# Editing an antibody Fv against RsbW

The target is the serine/threonine-protein kinase RsbW: MRSVTEFVSDLTSPPDTVDEVHSLLECMWEAEPLVSAGVRMRFETALIELATNVVQHADRGNGVAWTVRIASSETSLTAEIVDSNPSEGFTPSVRRSMPPDLAEEGRGLALVHLLVDSATFDATEHGGVWRIRLSRAMSAEG

The starting Fv, with VH and VL each numbered sequentially: VH: QITLKESGPTLVKPTQTLTLTCTFSGFAQTSFLDGDSWIRQPPGKALEWLALIRNDGMPFNNPSLKSRLTVTKDTSKNQVVLTMTNMDPVDTATYYCARDFDWSEFDYWGQGTLVTVSS VL: DIQMTQSPSSLSTSVGDRVTITCRASQGISRLLAWYQQKPGKAPKLLIYEASSLQSGVASRFSGSGSGTDFTFTISSLQPEDVATYFCQQYVQYPSTFGQGTKLEIK

Structure prediction before any mutation:
């Protein structure tokens, strides 16, 4: 049995912004004071990059409804973004290089892959699912 | 004590639809990341991950099997159901259900059930 | 899909010997790799997760190391009950994929 601390926000952009994700992360760190500053920084930077892409691409359409979930287990931090209108340029599990027609989003996605242990995108009947996972343990191999 | 057990037919004819049920007990589902996976192993071959359904009802299917797979969960009955259409002799395998947490390693497995597909 | 290639495919050695099995991923998987033991007619048993973390209740003679693409599984001193097939698994992305296995036997 695993002990898990989790928080969720259901968002609509506009008017919601990445500030809602920052607020969610603050709740996590209050609940998980033993997560090191380095791990926090990597996890936050990666999640904010993903959230920024969701919000920025909402302006190319009719807005987006999206959900952010974050969870902490004994061994790892996980975040998930589910949105109703996935971009064709966000397929990190299929490509790890920057797409030419989404260069700005591609740079952020490349950064996400550098910061976390896993970053994936899956198209589902519930929408596009962005997921990151980062080990809470320090890694000597790095 | 976490337990999982697969049930369903052991013999299926080609083109028929396979329906397998995993019954589980002994754990409280408290995270959206918790779920159950179906994994198969043809005789003498590597394991193949088939599908996942999470506690929040979100399913994920192995894209190599296209739309042949449907996975559903009935939390009130502690059951996960796999449906696989258009069975073929190459689908003969032992089918396992396993505890899934966040696309991770599988720490609890059912005993498996052998499904033979032949005419 | 990420291909997992194990070496050797089979191994026969003596009780007390050190056993080494390797697993290579077709692309980087960080440390998101698990090792399993499977005995005939039984489901796999998780031994190691995150490349090197020992699962609760697993004997300390089992260990793992590696990151990126190259991973090693070690039994420091082979015991009779360790006769089994051993598999690696990557779980960095869908679909999760497994090595073909290494059959371990005692001479």
């Amino acid at each position: 049995m695993r002990s898990v601390t989790e928080f969720v926000s259901d968002l609509t952009s506009p008017p919601d912004t990445v500030d809602e994700v920052h607020s969610l992360l603050e709740c996590m760190w209050e609940a998980e004071p033993l997560v090191s500053a380095g791990v926090r920084m990597r996890f936050e930077t990666a999640l904010i990059e993903l959230a920024t892409n969701v919000v920025q691409h909402a302006d190319r359409g009719n807005g987006v409804a999206w959900t952010v979930r974050i969870a902490s287990s004994e061994t790892s931090l996980t975040a998930e973004i589910v949105d109703s209108n996935p971009s064709e340029g966000f397929t990190p599990s299929v490509r790890r290089s920057m797409p030419p027609d989404l260069a700005e989003e591609g740079r952020g996605l490349a950064l996400v892959h550098l910061l976390v242990d896993s970053a994936t995108f899956d198209a589902t009947e519930h929408g596009g699912v962005w997921r990151i996972r980062l080990s809470r343990a320090m890694s000597a191999e790095g | 004590q976490i337990t999982l057990k697969e049930s369903g037919p052991t013999l299926v004819k080609p083109t028929q639809t396979l329906t397998l049920t995993c019954t589980f007990s002994g754990f409280a589902q408290t995270s959206f990341l918790d779920g159950d996976s179906w994994i198969r192993q043809p005789p003498g071959k590597a394991l193949e991950w088939l599908a996942l359904i999470r506690n929040d009802g979100m399913p994920f299917n192995n894209p190599s099997l296209k739309s042949r797979l449907t996975v559903t969960k009935d939390t009130s009955k502690n059951q996960v159901v796999l449906t696989m259409t258009n069975m073929d002799p190459v689908d003969t395998a032992t089918y396992y259900c396993a505890r899934d947490f966040d696309w991770s390693e599988f720490d609890y497995w059912g005993q498996g059930t052998l499904v033979t597909v032949s005419s | 899909d990420i291909q997992m290639t194990q070496s050797p495919s089979s191994l026969s050695t003596s009780v007390g010997d050190r056993v080494t099995i390797t697993c290579r991923a077709s692309q980087g998987i960080s440390r998101l790799l698990a090792w399993y033991q499977q005995k005939p007619g039984k489901a796999p048993k998780l031994l190691i997760y995150e490349a090197s973390s020992l699962q609760s209740g697993v004997a300390s003679r089992f260990s793992g190391s590696g990151s990126g693409t190259d991973f090693t599984f070690t039994i420091s001193s082979l015991q009779p009950e360790d006769v089994a097939t051993y598999f690696c698994q990557q779980y960095v992305q869908y679909p999760s994929t497994f090595g073909q296995g290494t059959k371990l036997e005692i001479k």

All structures and binding effects described here are computed predictions, not laboratory measurements.

## 1. Isoleucine in place of VH Gly57

With isoleucine in place of VH Gly57, the Fv is predicted to associate far less readily than the parent sequence, meaning the best design so far. This CDR-H2 glycine only grazes target His126, and the variant has no reliable bound position. The loop may need glycine's flexibility or small size, so glycine stays.

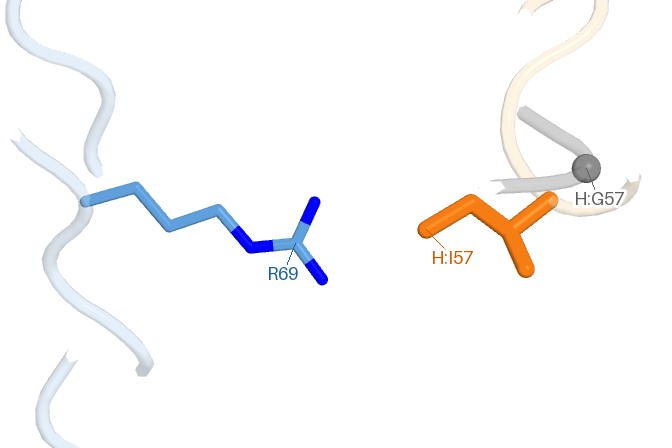
Isoleucine (orange) in place of VH Gly57 (gray), overlaid on the parent's pose, with target Arg69 (blue). In every panel, a dashed line is a polar contact in that particular model; only those that persist from model to model count as bonds in the text.

## 2. Tryptophan in place of VH Arg54

Tryptophan in place of VH Arg54 looks like a wash for predicted binding. In CDR-H2, the arginine forms a salt bridge with target Glu80 but sits near the target's positive Arg69 and Arg131. Tryptophan rests against Arg131, the Fv shifts, and VH Asp56 loses its salt bridge to target Arg69. New packing and reduced repulsion may offset the lost charge pairs. The edit is not kept.

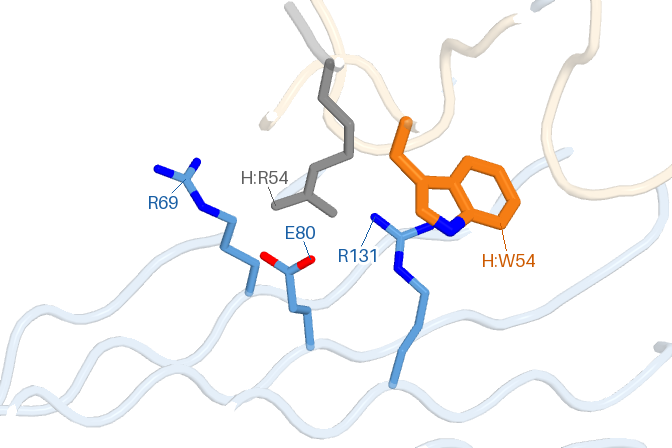
Tryptophan in place of VH Arg54, with target Arg69, Glu80 and Arg131.

## 3. Arginine in place of VH Phe32

This variant carries arginine in place of VH Phe32, and modelled binding drops sharply. The CDR-H1 phenylalanine lies against target Glu6, Arg69, Ala71 and Glu80, with a backbone hydrogen bond to Glu6. Arginine yields no convincing complex. Despite the nearby acids, this patch seems to prefer a flat ring to another positive charge beside Arg69. Phenylalanine stays.

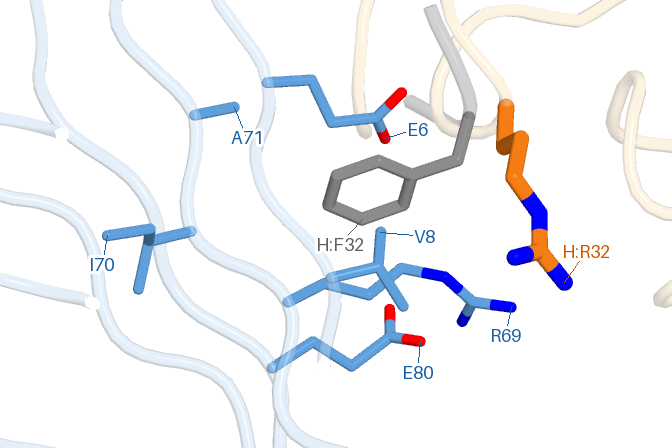
Arginine in place of VH Phe32, with target Glu6, Arg69, Ala71 and Glu80.

## 4. Proline in place of VH Thr30

Should the Fv carry proline in place of VH Thr30, its affinity is expected to hold about steady. Either residue only brushes target Glu6 from CDR-H1. Nearby, VH Phe32 loses contact with target Glu80, and VH Leu33 with target Thr78, at little apparent cost. The parent sequence keeps threonine.

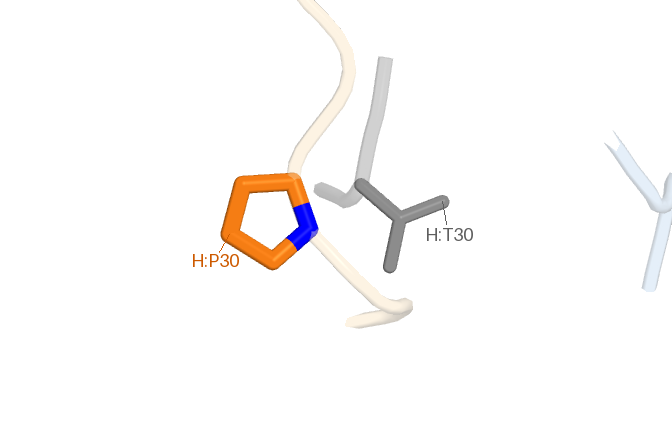
Proline in place of VH Thr30, with no target residue close enough to draw.

## 5. Valine in place of VH Ser31

The Fv bearing valine in place of VH Ser31 underperforms the parent sequence in predicted binding. The CDR-H1 serine touches target Val4 and hydrogen-bonds to target Glu6. Valine keeps the Val4 contact but has no hydroxyl for the acid, which probably explains the setback, along with some lost packing at VH Phe32 and Leu33. Serine stays.

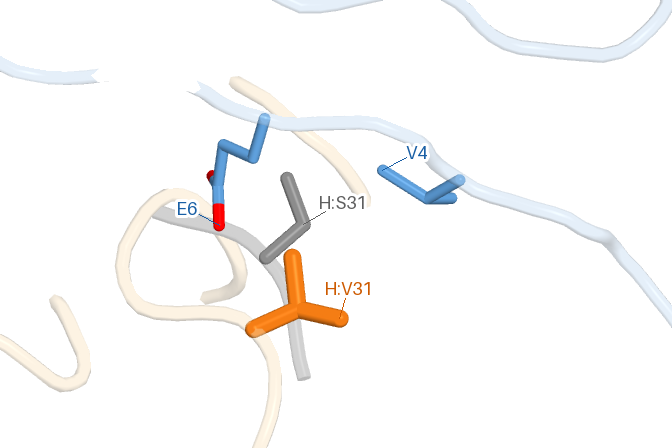
Valine in place of VH Ser31, with target Val4 and Glu6.

## 6. Phenylalanine in place of VH Asp56

Phenylalanine in place of VH Asp56 badly hurts computed binding. The CDR-H2 aspartate makes a salt bridge with target Arg69, although it also lies near the negative target Glu80. With phenylalanine, the Fv cannot be placed reliably. Lost charge, added bulk or both could be responsible, and the edit is dropped.

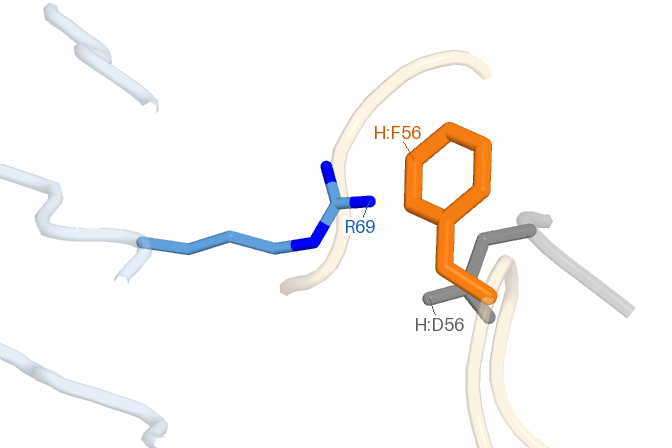
Phenylalanine in place of VH Asp56, with target Arg69.

## 7. Glutamate in place of VH Trp103

The variant with glutamate in place of VH Trp103 is predicted to associate much less readily than the parent sequence. The CDR-H3 tryptophan covers target Thr120, Asp122 and Arg131, whereas glutamate gives no dependable binding arrangement. Removing the ring and bringing a negative charge near Asp122 are both plausible causes. The edit is discarded.

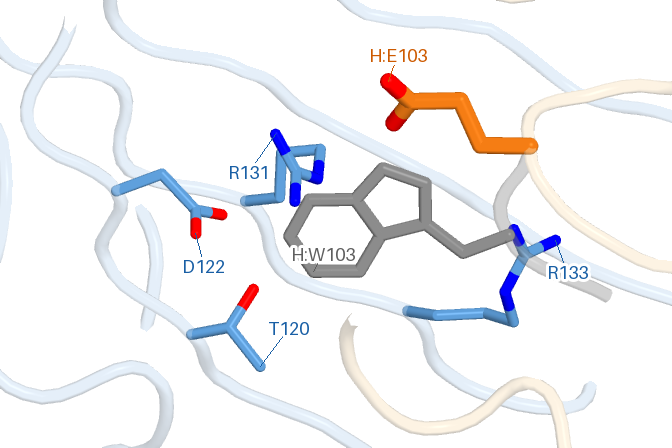
Glutamate in place of VH Trp103, with target Thr120, Asp122, Arg131 and Arg133.

## 8. Tyrosine in place of VH Trp103

Tyrosine in place of VH Trp103 looks like an improvement in predicted binding. Tryptophan's packing against target Thr120, Asp122 and Arg131 gives way to a backbone hydrogen bond with target Arg133, and VH Asp56 no longer sits close to target Glu80. A smaller, uncharged ring may let the loop settle more comfortably. This variant becomes the parent sequence.

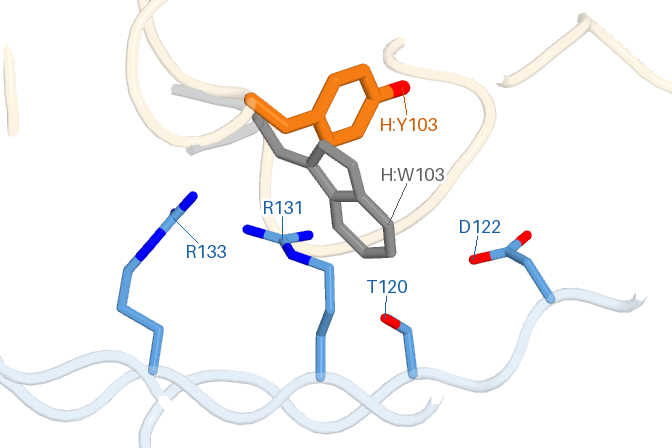
Tyrosine in place of VH Trp103, with target Thr120, Asp122, Arg131 and Arg133.

## 9. Serine in place of VH Asp100

With serine in place of VH Asp100, modelled binding falls steeply. This CDR-H3 aspartate has no consistent contact with the target, yet the variant finds no credible bound position. The contacts do not explain this, though aspartate might support the loop's shape. It is retained.

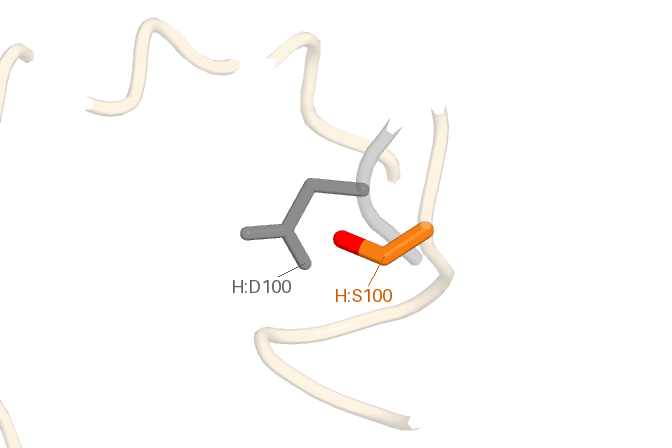
Serine in place of VH Asp100, with no target residue close enough to draw.

## 10. Tyrosine in place of VL Val92

Should the Fv carry tyrosine in place of VL Val92, its affinity is expected to rise. In CDR-L3, both residues lean on target Ser118, but the backbone hydrogen bond moves from Ser118 to target Arg133. Elsewhere, VH Arg99 meets target Met1 and VH Arg54 is no longer near target Arg131, although VH Asp56 again approaches target Glu80. The larger ring may seat the Fv more favorably. The edit joins VH Tyr103 in the parent sequence.

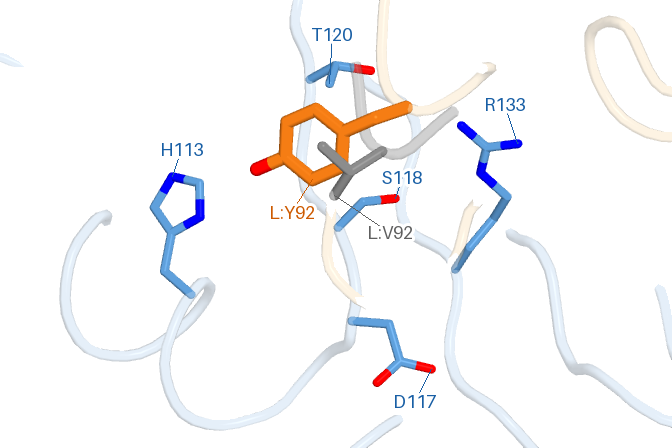
Tyrosine in place of VL Val92, with target His113, Asp117, Ser118, Thr120 and Arg133.

## 11. Phenylalanine in place of VL Tyr91

The Fv bearing phenylalanine in place of VL Tyr91 falls far short of the parent sequence in predicted binding. The CDR-L3 tyrosine has a backbone hydrogen bond with target Arg133, which phenylalanine hardly reaches. VH Tyr103 also loses contacts it has in the current parent: packing against target Thr78 and a hydrogen bond to target Glu80. The edit removes only a hydroxyl, so that group may help align both loops. Tyrosine stays.

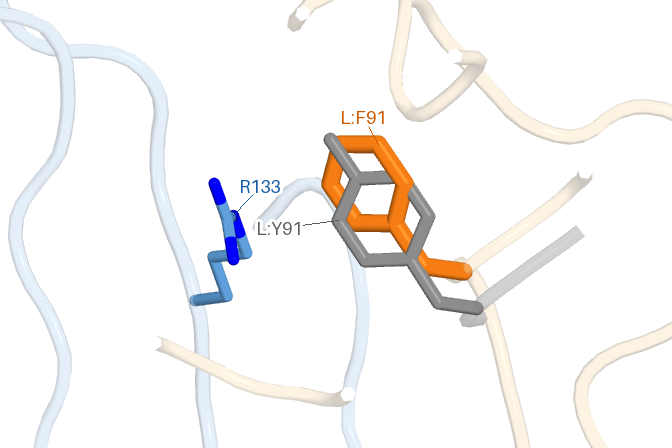
Phenylalanine in place of VL Tyr91, with target Arg133.

## 12. Glutamate in place of VL Gln55

Glutamate in place of VL Gln55 greatly harms computed binding. Neither residue keeps in touch with the target from this CDR-L2 position, and VH Tyr103 even regains a backbone hydrogen bond to target Arg133. The contacts leave the loss unexplained, and glutamine is kept.

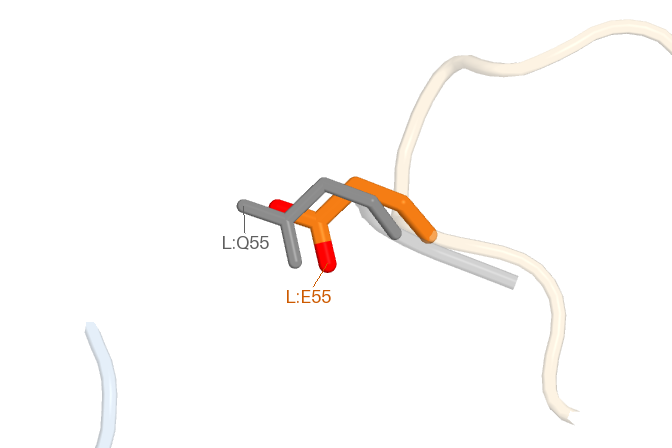
Glutamate in place of VL Gln55, with no target residue close enough to draw.

## 13. Leucine in place of VL Tyr94

With leucine in place of VL Tyr94, the Fv is predicted to associate less readily than the parent sequence. The CDR-L3 tyrosine lies against target Asp122 and Arg131, which leucine only skims, and VH Phe32 loses its backbone hydrogen bond to target Glu6. A long, polar-tipped ring probably suits this charged patch better than a shorter aliphatic group. Tyrosine remains.

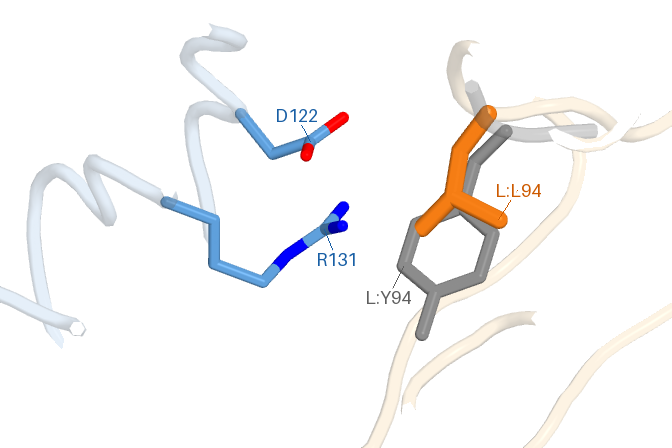
Leucine in place of VL Tyr94, with target Asp122 and Arg131.

## 14. Serine in place of VH Thr30

Serine in place of VH Thr30 looks like a large step backward for predicted binding. Both residues make only glancing contact with target Glu6. Among several distant changes, VH Tyr103 lets go of target Thr78 and Glu80. Since proline is tolerated in an earlier parent, threonine's hydroxyl is unlikely to be the key, and the local contacts offer no explanation. Threonine stays.

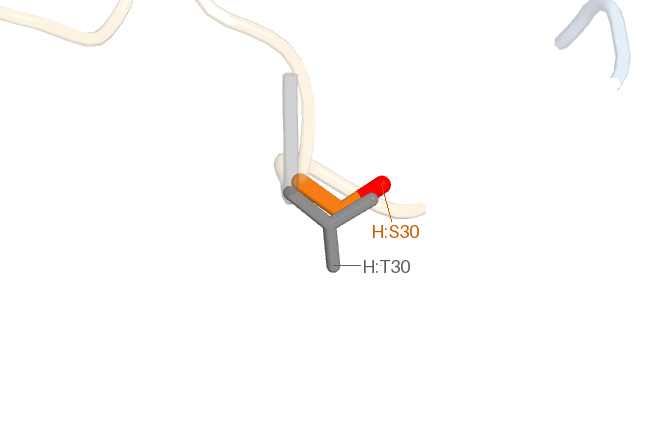
Serine in place of VH Thr30, with no target residue close enough to draw.

## 15. Glutamine in place of VH Asp56

This variant has glutamine in place of VH Asp56, and modelled binding drops heavily. Aspartate pairs with target Arg69, while glutamine produces no trustworthy complex. Polar glutamine fares as poorly as phenylalanine, suggesting that the site needs a negative charge, a short side chain or both. Aspartate stays.

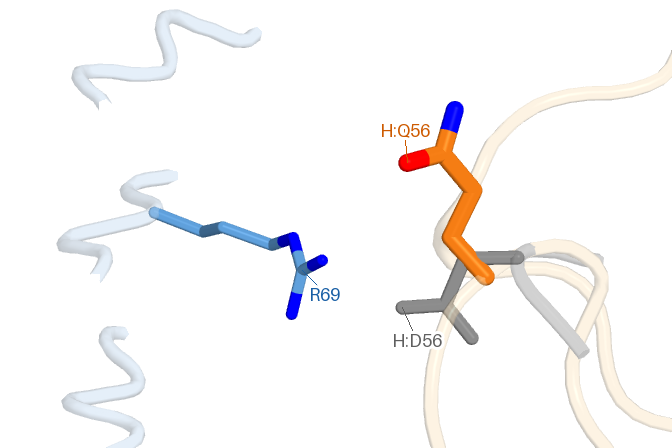
Glutamine in place of VH Asp56, overlaid on the parent's pose, with target Arg69.

## What RsbW wants from a binder

The best design is variant 10, with tyrosine in place of both VH Trp103 and VL Val92. Its predicted binding is far better than that of the starting Fv, with moderate confidence in the modelled interface.

Its sequence: VH: QITLKESGPTLVKPTQTLTLTCTFSGFAQTSFLDGDSWIRQPPGKALEWLALIRNDGMPFNNPSLKSRLTVTKDTSKNQVVLTMTNMDPVDTATYYCARDFDYSEFDYWGQGTLVTVSS VL: DIQMTQSPSSLSTSVGDRVTITCRASQGISRLLAWYQQKPGKAPKLLIYEASSLQSGVASRFSGSGSGTDFTFTISSLQPEDVATYFCQQYYQYPSTFGQGTKLEIK

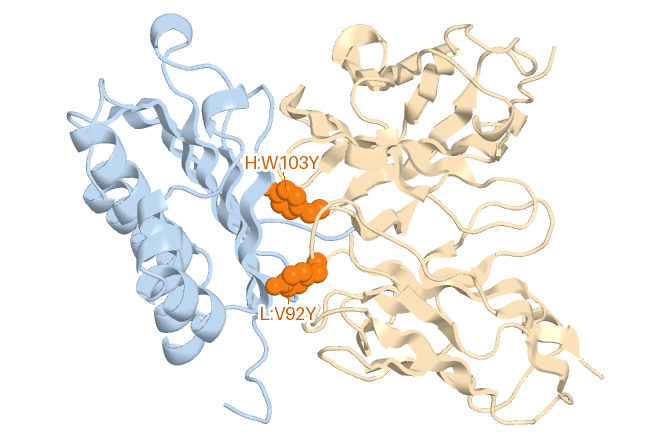
The final complex, with RsbW pale blue, the Fv pale orange, and VH Tyr103 and VL Tyr92 as orange spheres.

The predictions favor aromatic rings laid across the target's strands. VH Phe32 covers the patch around target Arg69 and Ala71. VH Tyr103 rests against target Thr78 and Arg131 and hydrogen-bonds to Glu80. Tyrosine is also preferred at VL 91 and 92, which make backbone hydrogen bonds with target Arg133, and at VL 94, beside target Asp122 and Arg131.

Around these rings, the predictions favor short polar partners: a hydroxyl at VH 31 for target Glu6, and an aspartate at VH 56 for target Arg69. VH 54 is more forgiving, accepting arginine or tryptophan.

They disfavor charged replacements for the rings at VH 32 and 103, bulk at VH Gly57, and loss of the acid at VH 56. They also favor keeping VH Thr30, VH Asp100 and VL Gln55, where even a modest edit can be costly despite little or no contact with the target.